# Mutational analysis of a nanobody designed against a MIP18 family-like domain-containing protein

The target was a MIP18 family-like domain-containing protein.

Target sequence: MAKVTKEQVYDAIRTVIDPEVGFNLVDLGLIYDVDIDEENNVHVKMTLSTRGCPLHQMMQQWVKEAVEKIPGVKDVTVEIVWDPPWNISMASDVVKKALGAQ

Starting nanobody, numbered sequentially along the chain: QVQLVETGGGLVQAGGSLRLSCAASGNIFSISVMGWFRQAPGKQRELVAAIARGGRTSYADSVKGRFTISRDNTKGSVYLQMNSLKPEDTAVYYCAADVFRRIGYSDDYWGRGTQVTVSS

The two are predicted to dock like this:
């Protein structure tokens, strides 16, 4: 009966690691929005740093699966959005330091 | 600089099995994800299964429990074991690879495709 929280959803998504760079999707700044309705249906808006590659479909499914594991979650929809275009300033300070050192 | 070659397609009766293989050559150590897509006539190309460098897999709902993706860690080859085939699995199957260059920049490579036909 407890409502699923955005914190629970973001924590679940932090278990999803981008296989290209080795950081989780939340720290990369790829999660633009999380909406949870009164029935615990979850809608995630996310983006990708690269368009048109097979990777994004796999990561959508991984995000969906991670959120579905939260007790009480009903339906999960993951939408890829491209606006605004992702850039490195959206990532956490840890990620920016790691990639900037390169 | 990756080339992908699919083999293993063909004609099979419903309920049967096929095993697709995809051999990668070139800069295979930079491949982050490999997988299989399919396209039936009049339909959009869709993801069937994918496997990331770390071994994590993803499957389309329509094939879960029937198809298994696997890889040979030493050769950069990927395989799709297709069991309990149905006529709706009929499509051209493409191997695809995502090659990471740097954040925000990756290249995708595609094979020529192999036909799978499932007769009723």
């Amino acid at each position: 009966m407890a409502k699923v929280t955005k914190e629970q959803v973001y924590d679940a998504i932090r278990t999803v690691i981008d296989p290209e760079v080795g950081f989780n999707l939340v720290d990369l700044g790829l999660i633009y929005d999380v909406d949870i309705d009164e029935e615990n249906n979850v809608h995630v808006k996310m983006t990708l740093s690269t368009r048109g590659c097979p990777l994004h479909q796999m990561m959508q499914q991984w995000v969906k699966e991670a959120v579905e594991k939260i007790p009480g979650v009903k339906d999960v929809t993951v939408e890829i959005v491209w606006d605004p275009p992702w850039n490195i300033s959206m990532a956490s300070d840890v990620v920016k330091k790691a990639l900037g050192a390169q | 600089q990756v080339q992908l070659v699919e083999t293993g397609g063909g004609l099979v009766q419903a309920g049967g099995s096929l095993r697709l293989s995809c051999a990668a050559s070139g800069n295979i150590f930079s491949i982050s994800v490999m997988g299989w897509f399919r396209q039936a006539p009049g339909k959009q190309r869709e993801l069937v299964a994918a496997i990331a460098r770390g071994g994590r897999t993803s499957y389309a709902d329509s094939v879960k429990g029937r198809f298994t993706i696997s890889r040979d860690n030493t050769k950069g080859s990927v395989y799709l074991q297709m069991n309990s085939l149905k006529p709706e699995d009929t499509a051209v199957y493409y191997c695809a690879a995502d090659v990471f260059r740097r954040i925000g920049y990756s290249d995708d490579y595609w094979g020529r495709g192999t036909q799978v036909t499932v007769s009723s």

All structures and changes in binding described here were computed rather than measured.

## 1. Asp98Ser

Asp98, in the nanobody's CDR3, packed against the target's Cys53 and Leu55, with its negative charge close to that of the target's Glu20. Replacing it with serine improved predicted binding, and this mutant became the working design.

Ser98 hydrogen-bonded to Glu20, and the nanobody's framework residue Phe37 gained contact with Leu55. Exchanging charge repulsion for a hydrogen bond probably outweighed the packing that the aspartate had supplied.

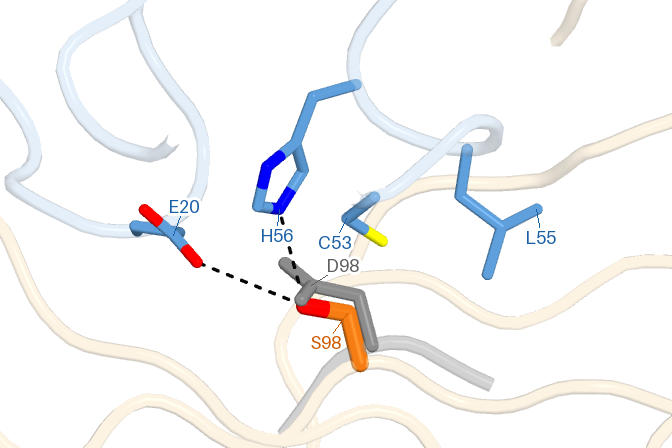
Asp98Ser beside target Glu20, Cys53, Leu55 and His56, with the old side chain in gray, the new one in orange and target residues in blue. Dashes in these pictures mark polar contacts in a single prediction; the description keeps to bonds found in a majority of the models.

## 2. Ser58Ala

Ser58, in CDR2, rested against the target's helical Met58. With alanine in its place, predicted binding was essentially unchanged, and the serine was kept. Ala58 made the same contact, suggesting that the hydroxyl contributed little.

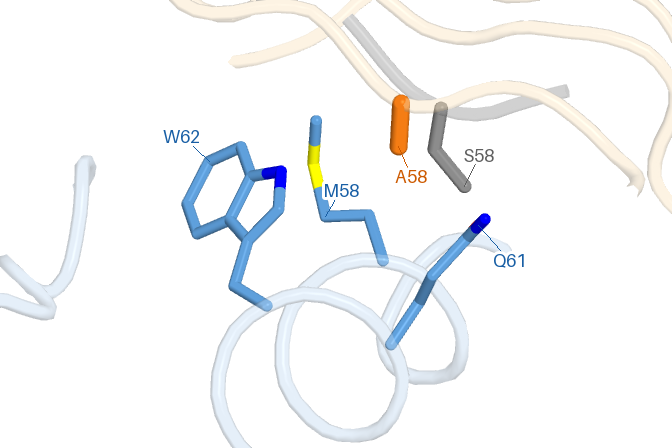
Ser58Ala with target Met58, Gln61 and Trp62.

## 3. Val33Ile

Val33, in CDR1, touched a nonpolar patch formed by the target's Pro19, Leu55 and Met58. The calculation favored isoleucine, which was carried forward.

Ile33 preserved those contacts and also reached the target's Glu20, while nanobody Ala96 came to pack on Leu55. The extra carbon probably filled the space more completely while preserving the branched, hydrophobic character that suits this patch.

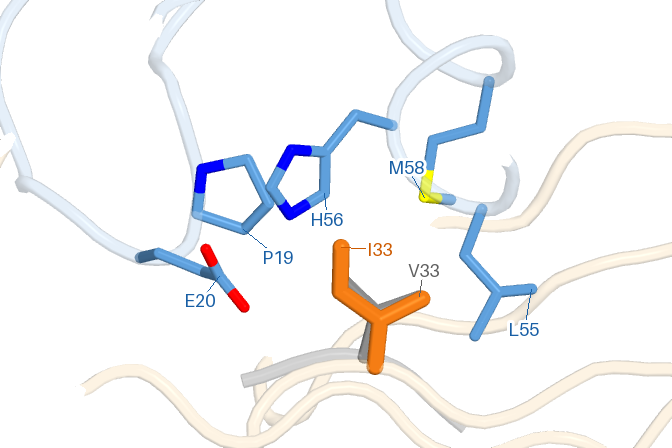
Val33Ile with target Pro19, Glu20, Leu55, His56 and Met58.

## 4. Phe100Tyr + Asp108Ser

Both mutations lay in CDR3, where Phe100 packed on the target's Glu20 and Val21, and Asp108 on its Cys53. Together they gave a predicted gain and entered the working design.

Tyr100 retained the contacts of the phenylalanine. Ser108 stayed against Cys53 and added a hydrogen bond to the backbone of target Gly52. That bond and the removal of a negative charge were plausible contributors, but the gain could not be assigned to either mutation alone.

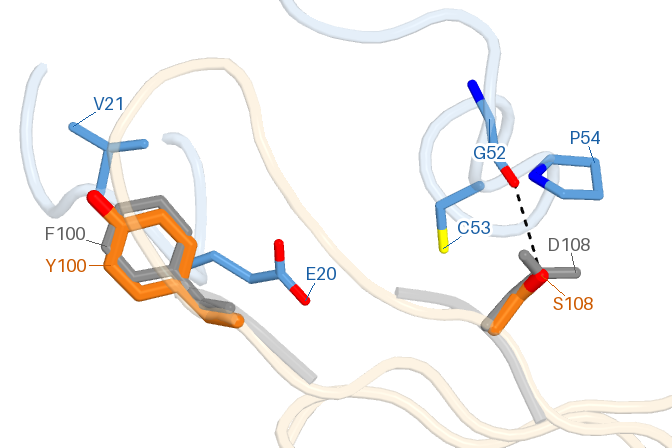
Phe100Tyr + Asp108Ser with target Glu20, Val21, Gly52, Cys53 and Pro54.

## 5. Phe29Ser + Ser58Ala

Phe29, in CDR1, had no persistent contact with the target, whereas Ser58 lay against target Met58. The pair made no appreciable difference to predicted affinity and was not adopted.

Ser29 likewise stayed clear of the target, and Ala58 touched its Met58 and Gln61. Neither change appeared to disturb anything on which the interface depended.

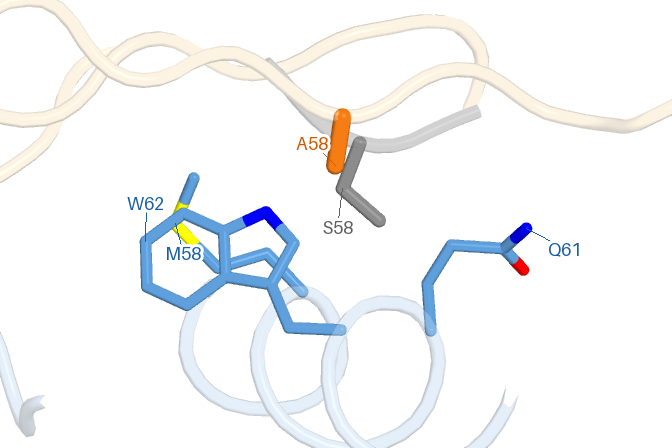
Ser58Ala with target Met58, Gln61 and Trp62.

## 6. Ile33Val

This mutant restored the original valine in CDR1, where Ile33 contacted the target's Pro19, Glu20, Leu55 and Met58. Predicted affinity fell, so isoleucine was retained.

Val33 reached only Leu55 and Met58. The result agreed with mutant 3 and suggested that the longer side chain helped bridge the target's Pro19–Glu20 loop and the neighboring helix.

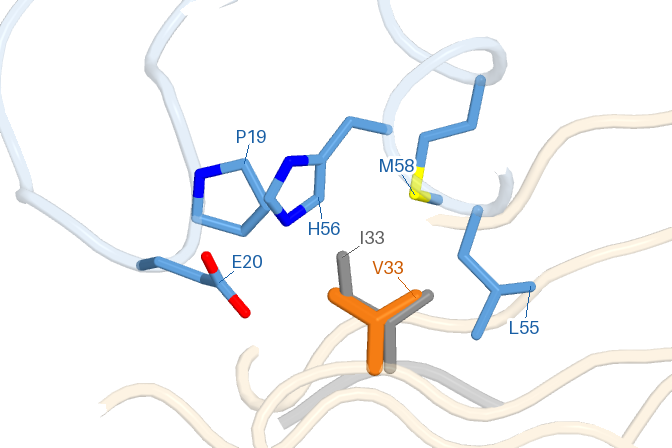
Ile33Val with target Pro19, Glu20, Leu55, His56 and Met58.

## 7. Tyr100Asp

The ring of Tyr100 lay against the target's Glu20 and Val21. Substituting aspartate produced a large predicted loss, and the mutant was discarded.

Asp100 gave up this packing and placed a negative charge near Glu20. That glutamate also lost its contact with nanobody Ile33 and its hydrogen bond with nanobody Ser106. Repulsion probably compounded the cost of removing the ring.

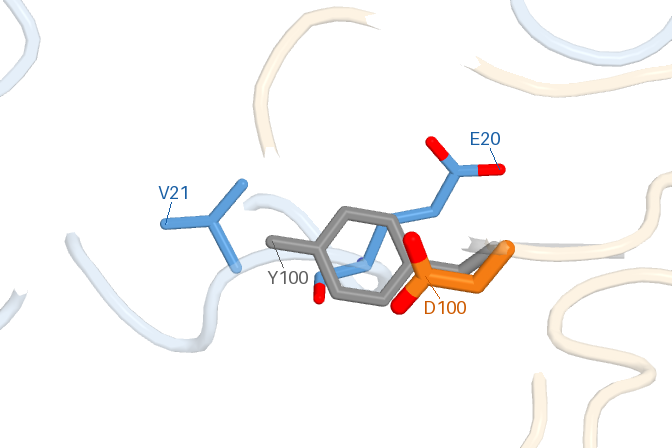
Tyr100Asp with target Glu20 and Val21.

## 8. Tyr100Arg

Here a positively charged arginine replaced the tyrosine that covered the target's Glu20 and Val21. The calculation strongly disfavored it, and Tyr100 remained.

Arg100 packed on Glu20 and hydrogen-bonded to its backbone, but formed no salt bridge and missed Val21. Elsewhere, nanobody Ile33, Lys64 and Ile103 lost their respective contacts with target Glu20, Glu65 and Trp86. Since both charges fared badly, the position seemed to need the ring's packing more than electrostatic complementarity.

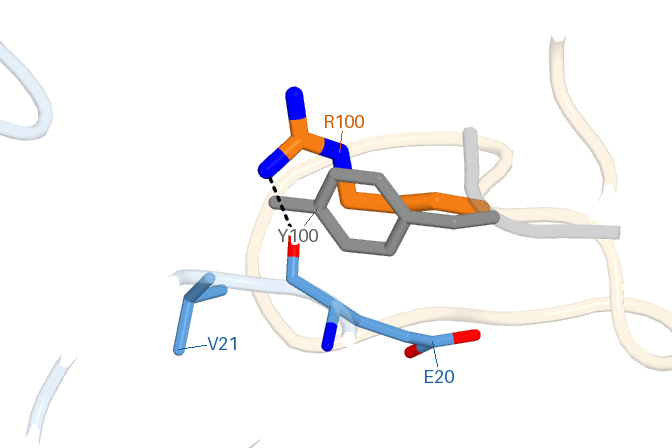
Tyr100Arg with target Glu20 and Val21.

## 9. Ser58Asn + Tyr100Asn + Ser106Gly

Before mutation, Ser58 touched the target's Met58, Tyr100 packed on its Glu20 and Val21, and Ser106 in CDR3 hydrogen-bonded to Glu20. Predicted binding was sharply reduced by the combination, which was rejected.

The complex could not be modelled reliably, so no new contacts could be assigned. Removing both a ring and a hydroxyl from around Glu20 was a plausible cause, although the individual effects were unresolved.

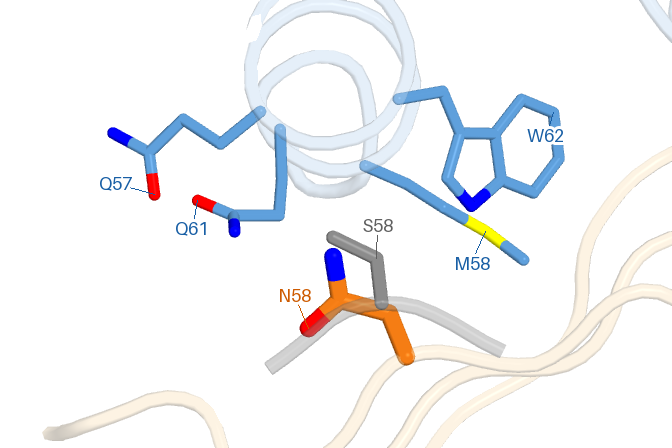
Ser58Asn with target Gln57, Met58, Gln61 and Trp62.

## 10. Ile51Tyr + Tyr59His + Ser98Asn

In CDR2, Ile51 and Tyr59 only grazed the target's Met58 and Gln61, respectively, while Ser98 in CDR3 hydrogen-bonded to its Glu20. Predicted affinity rose, and all three mutations passed into the working design.

Asn98 hydrogen-bonded to both Glu20 and His56 of the target and packed on Cys53 and Leu55. Tyr51 made no lasting contact, and His59 remained marginal. Nearby, nanobody Ala52 gained packing on target Met58 and Trp62, and nanobody Arg53 bonded to the backbone of Pro19, although Ser108 lost contact with Cys53.

A neutral amide, able to donate and accept hydrogen bonds, offered the most direct explanation. It was not tested alone, however, and the CDR2 mutations may have helped by repositioning their loop.

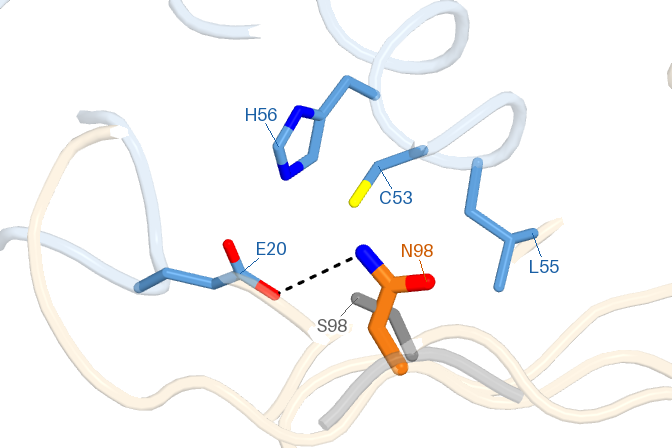
Ser98Asn with target Glu20, Cys53, Leu55 and His56.

## 11. Asn98Leu

Asn98 linked the target's Glu20 and His56 through hydrogen bonds and packed on its Cys53 and Leu55. Leucine, similar in size but nonpolar, was expected to hurt binding severely and was not kept.

Leu98 touched Glu20, Cys53 and His56 but could not hydrogen-bond to them. Nanobody Ile33 also lost Glu20, and nanobody Asp61 lost its bond to target Gln61. Covering polar groups without supplying a partner probably accounted for much of the penalty.

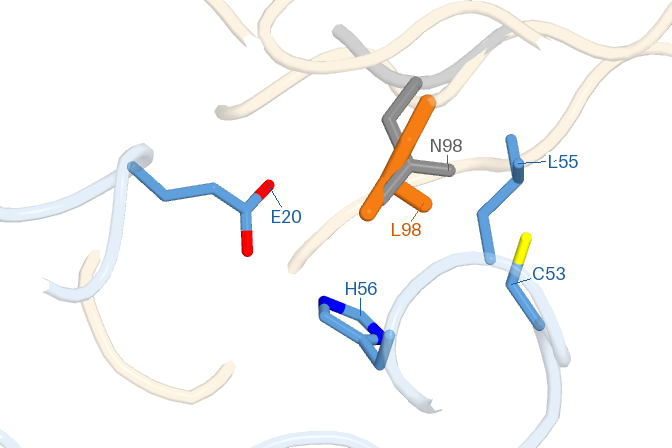
Asn98Leu with target Glu20, Cys53, Leu55 and His56.

## 12. Ala52Arg + Tyr100His + Gly104Phe

Ala52, in CDR2, sat against the target's Pro19, Met58 and Trp62. In CDR3, Tyr100 covered target Glu20 and Val21, and Gly104 lightly brushed Ser49 and Thr50. The mutant showed a large predicted loss and was set aside.

No dependable binding geometry emerged. Arginine may have been too bulky for the nonpolar space around Ala52, but either CDR3 mutation could also have contributed.

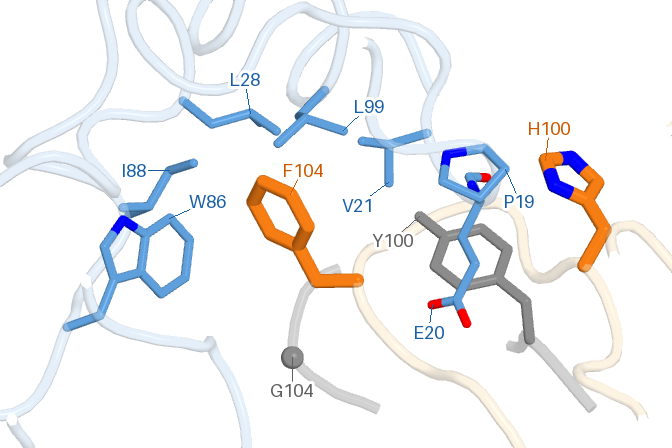
Tyr100His + Gly104Phe with target Pro19, Glu20, Val21, Leu28, Trp86, Ile88 and Leu99.

## 13. Tyr100His

Histidine was next introduced alone, in place of the tyrosine packed on the target's Glu20 and Val21. Predicted binding was reduced, and the working design stayed as it was.

His100 packed on Glu20 and hydrogen-bonded to its side chain and backbone, while the backbone of nanobody Gly104 bonded to target Thr50. These additions apparently did not compensate for losing Val21. The penalty was milder than in mutant 12, implying that the other mutations there had added to the loss.

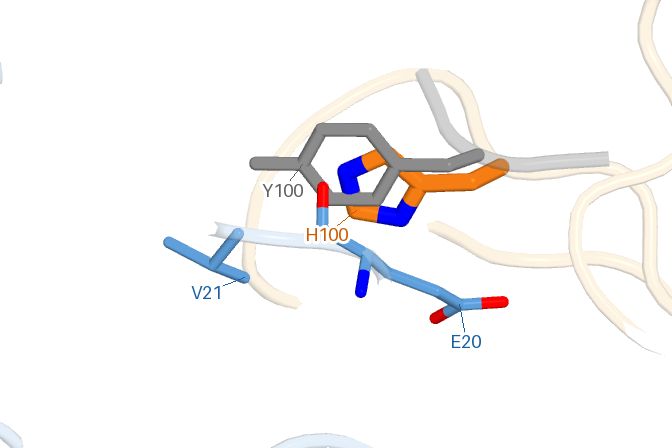
Tyr100His with target Glu20 and Val21.

## 14. Gly104Asn

Gly104 made only glancing contact with the loop carrying the target's Ser49 and Thr50. Asparagine at this position was disfavored by the calculation, so the glycine was preserved.

Asn104 reached the target's Trp86, but nanobody Asn98 lost its packing on Cys53. The contacts did not clearly explain the result; CDR3 may rely on a backbone conformation that glycine adopts more easily.

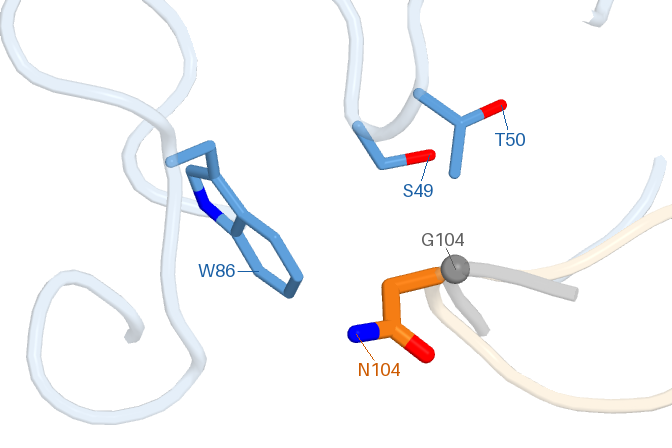
Gly104Asn with target Ser49, Thr50 and Trp86.

## 15. Arg53Ser + Ser58Arg

Within CDR2, Arg53 hydrogen-bonded to the backbone of the target's Pro19 and Glu20, and Ser58 touched its Met58. Predicted affinity fell steeply when the two residues were exchanged, and neither mutation was retained.

Ser53 scarcely reached Pro19, while Arg58 packed on target Met58 and Gln61. Nanobody Gly104 gained a backbone bond to Thr50, but framework Leu47 and Asp61 lost contact with target Gln57 and Gln61, respectively. Loss of the backbone anchor, crowding against the helix, or both could have been responsible.

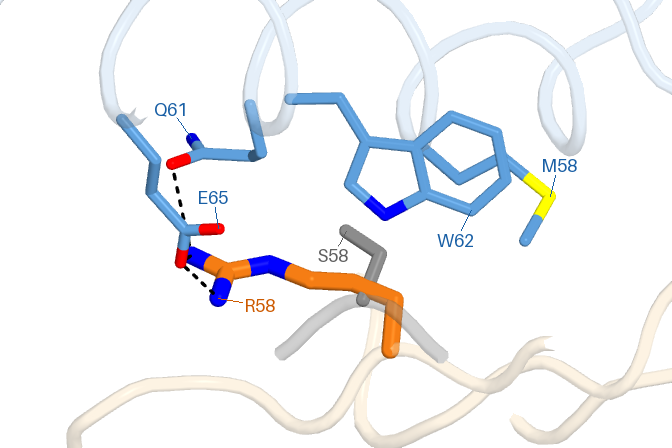
Ser58Arg with target Met58, Gln61, Trp62 and Glu65.

## 16. Ser58Gly + Asn98Leu + Gly104Tyr

Ser58 rested on the target's Met58, Asn98 bonded to its Glu20 and His56, and Gly104 lay at the edge of its Ser49 and Thr50. The calculation strongly disfavored this mutant, which was dropped.

Its placement on the target was too uncertain to interpret. Asn98Leu had caused a large predicted loss by itself and may have sufficed here, leaving the effects of the other mutations unknown.

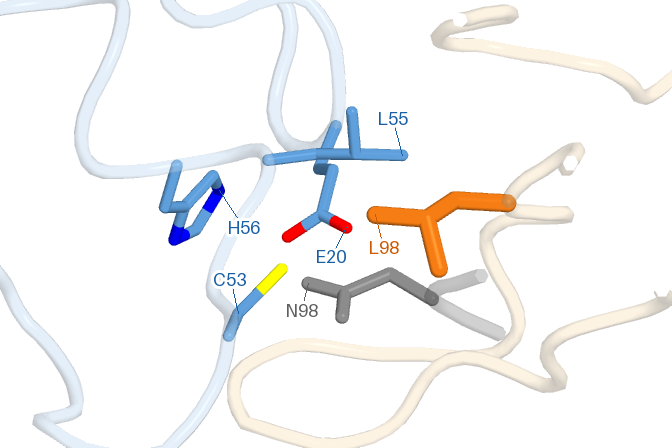
Asn98Leu with target Glu20, Cys53, Leu55 and His56.

## 17. Tyr100Gln

A neutral, flexible glutamine replaced the ring that packed on the target's Glu20 and Val21. The predicted loss was large, and tyrosine was kept.

Gln100 touched Glu20 and bonded to its backbone but did not reach Val21. Nanobody Arg53 lost its own bond to that backbone, and Asn98 lost contact with target Cys53. Aspartate, arginine, histidine and glutamine had thus all missed Val21, pointing to a need for a broad, largely nonpolar ring. Histidine, the only ring among them, cost the least.

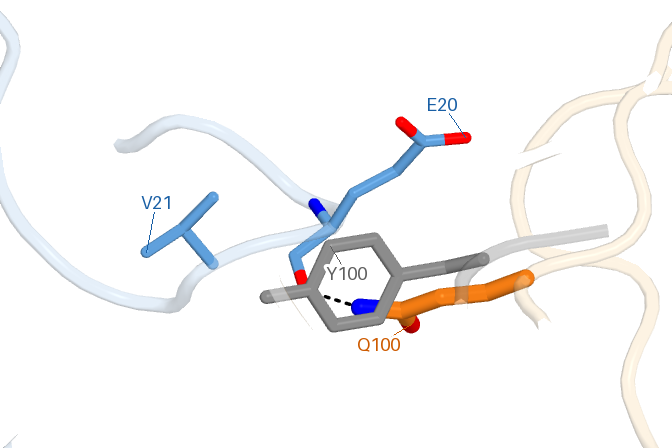
Tyr100Gln with target Glu20 and Val21.

## 18. Arg53Phe + Gly104Thr

Arg53 bonded to the target's backbone at Pro19 and Glu20, whereas Gly104 only skimmed its Ser49 and Thr50. Mutating both reduced predicted binding, and the working design was left unaltered.

Phe53 had no stable contact with the target. Thr104 packed on target Trp86 and formed a backbone bond to Thr50, and nanobody Ile103 formed one to Ser49, but Asn98 lost its bond to Glu20. Weaker anchoring around Glu20 may have outweighed the new contacts, though the two mutations were not separated.

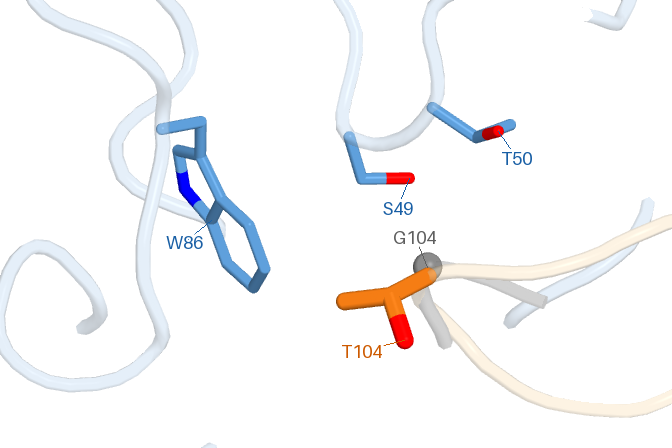
Gly104Thr with target Ser49, Thr50 and Trp86.

## The final design and the preferences of the target

Mutant 10 was the best design overall. It differed from the starting nanobody by Val33Ile + Ile51Tyr + Tyr59His + Asp98Asn + Phe100Tyr + Asp108Ser, with greatly improved predicted binding and a confidently modelled interface.

Final sequence: QVQLVETGGGLVQAGGSLRLSCAASGNIFSISIMGWFRQAPGKQRELVAAYARGGRTSHADSVKGRFTISRDNTKGSVYLQMNSLKPEDTAVYYCAANVYRRIGYSDSYWGRGTQVTVSS

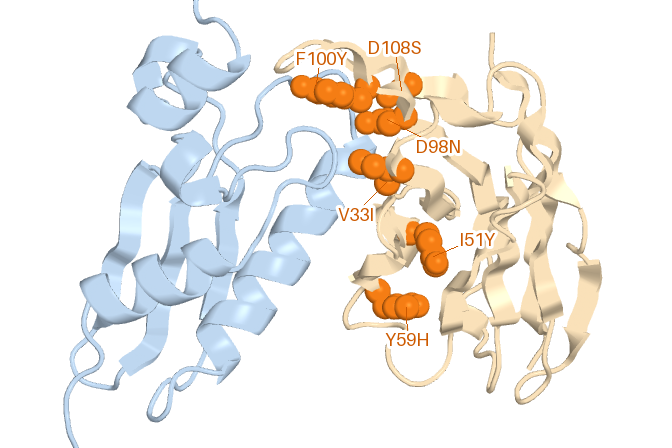
The final complex, with the target in pale blue, the nanobody in pale orange and side chains that differ from the start as orange spheres.

The predictions favored a binder that surrounded the target's Glu20 with neutral hydrogen-bonding groups, supplied by Ser32, Asn98 and Ser106, and covered the adjacent nonpolar surface. Position 98 suited a small polar residue, with asparagine also reaching target His56. Position 100 suited tyrosine or phenylalanine lying across Glu20 and Val21, and position 33 preferred isoleucine to valine against target Leu55 and Met58.

Other features had less direct support. Nanobody Arg53 held the backbone of the target's Pro19–Glu20 loop, Ala52 fitted against target Trp62, and Ser108 bonded to target Gly52. Ile103, never varied, supplied hydrophobic packing on the target's Val21, Trp86, Ile88 and Leu99. Nanobody position 58 accepted serine or alanine, and glycine remained the preferred residue at 104.

The calculations argued against acidic residues beside Glu20, leucine at position 98, and smaller polar or charged replacements for the ring at position 100. New contacts elsewhere did not rescue predicted binding when the packing on Val21 or the hydrogen bonds around Glu20 were given up.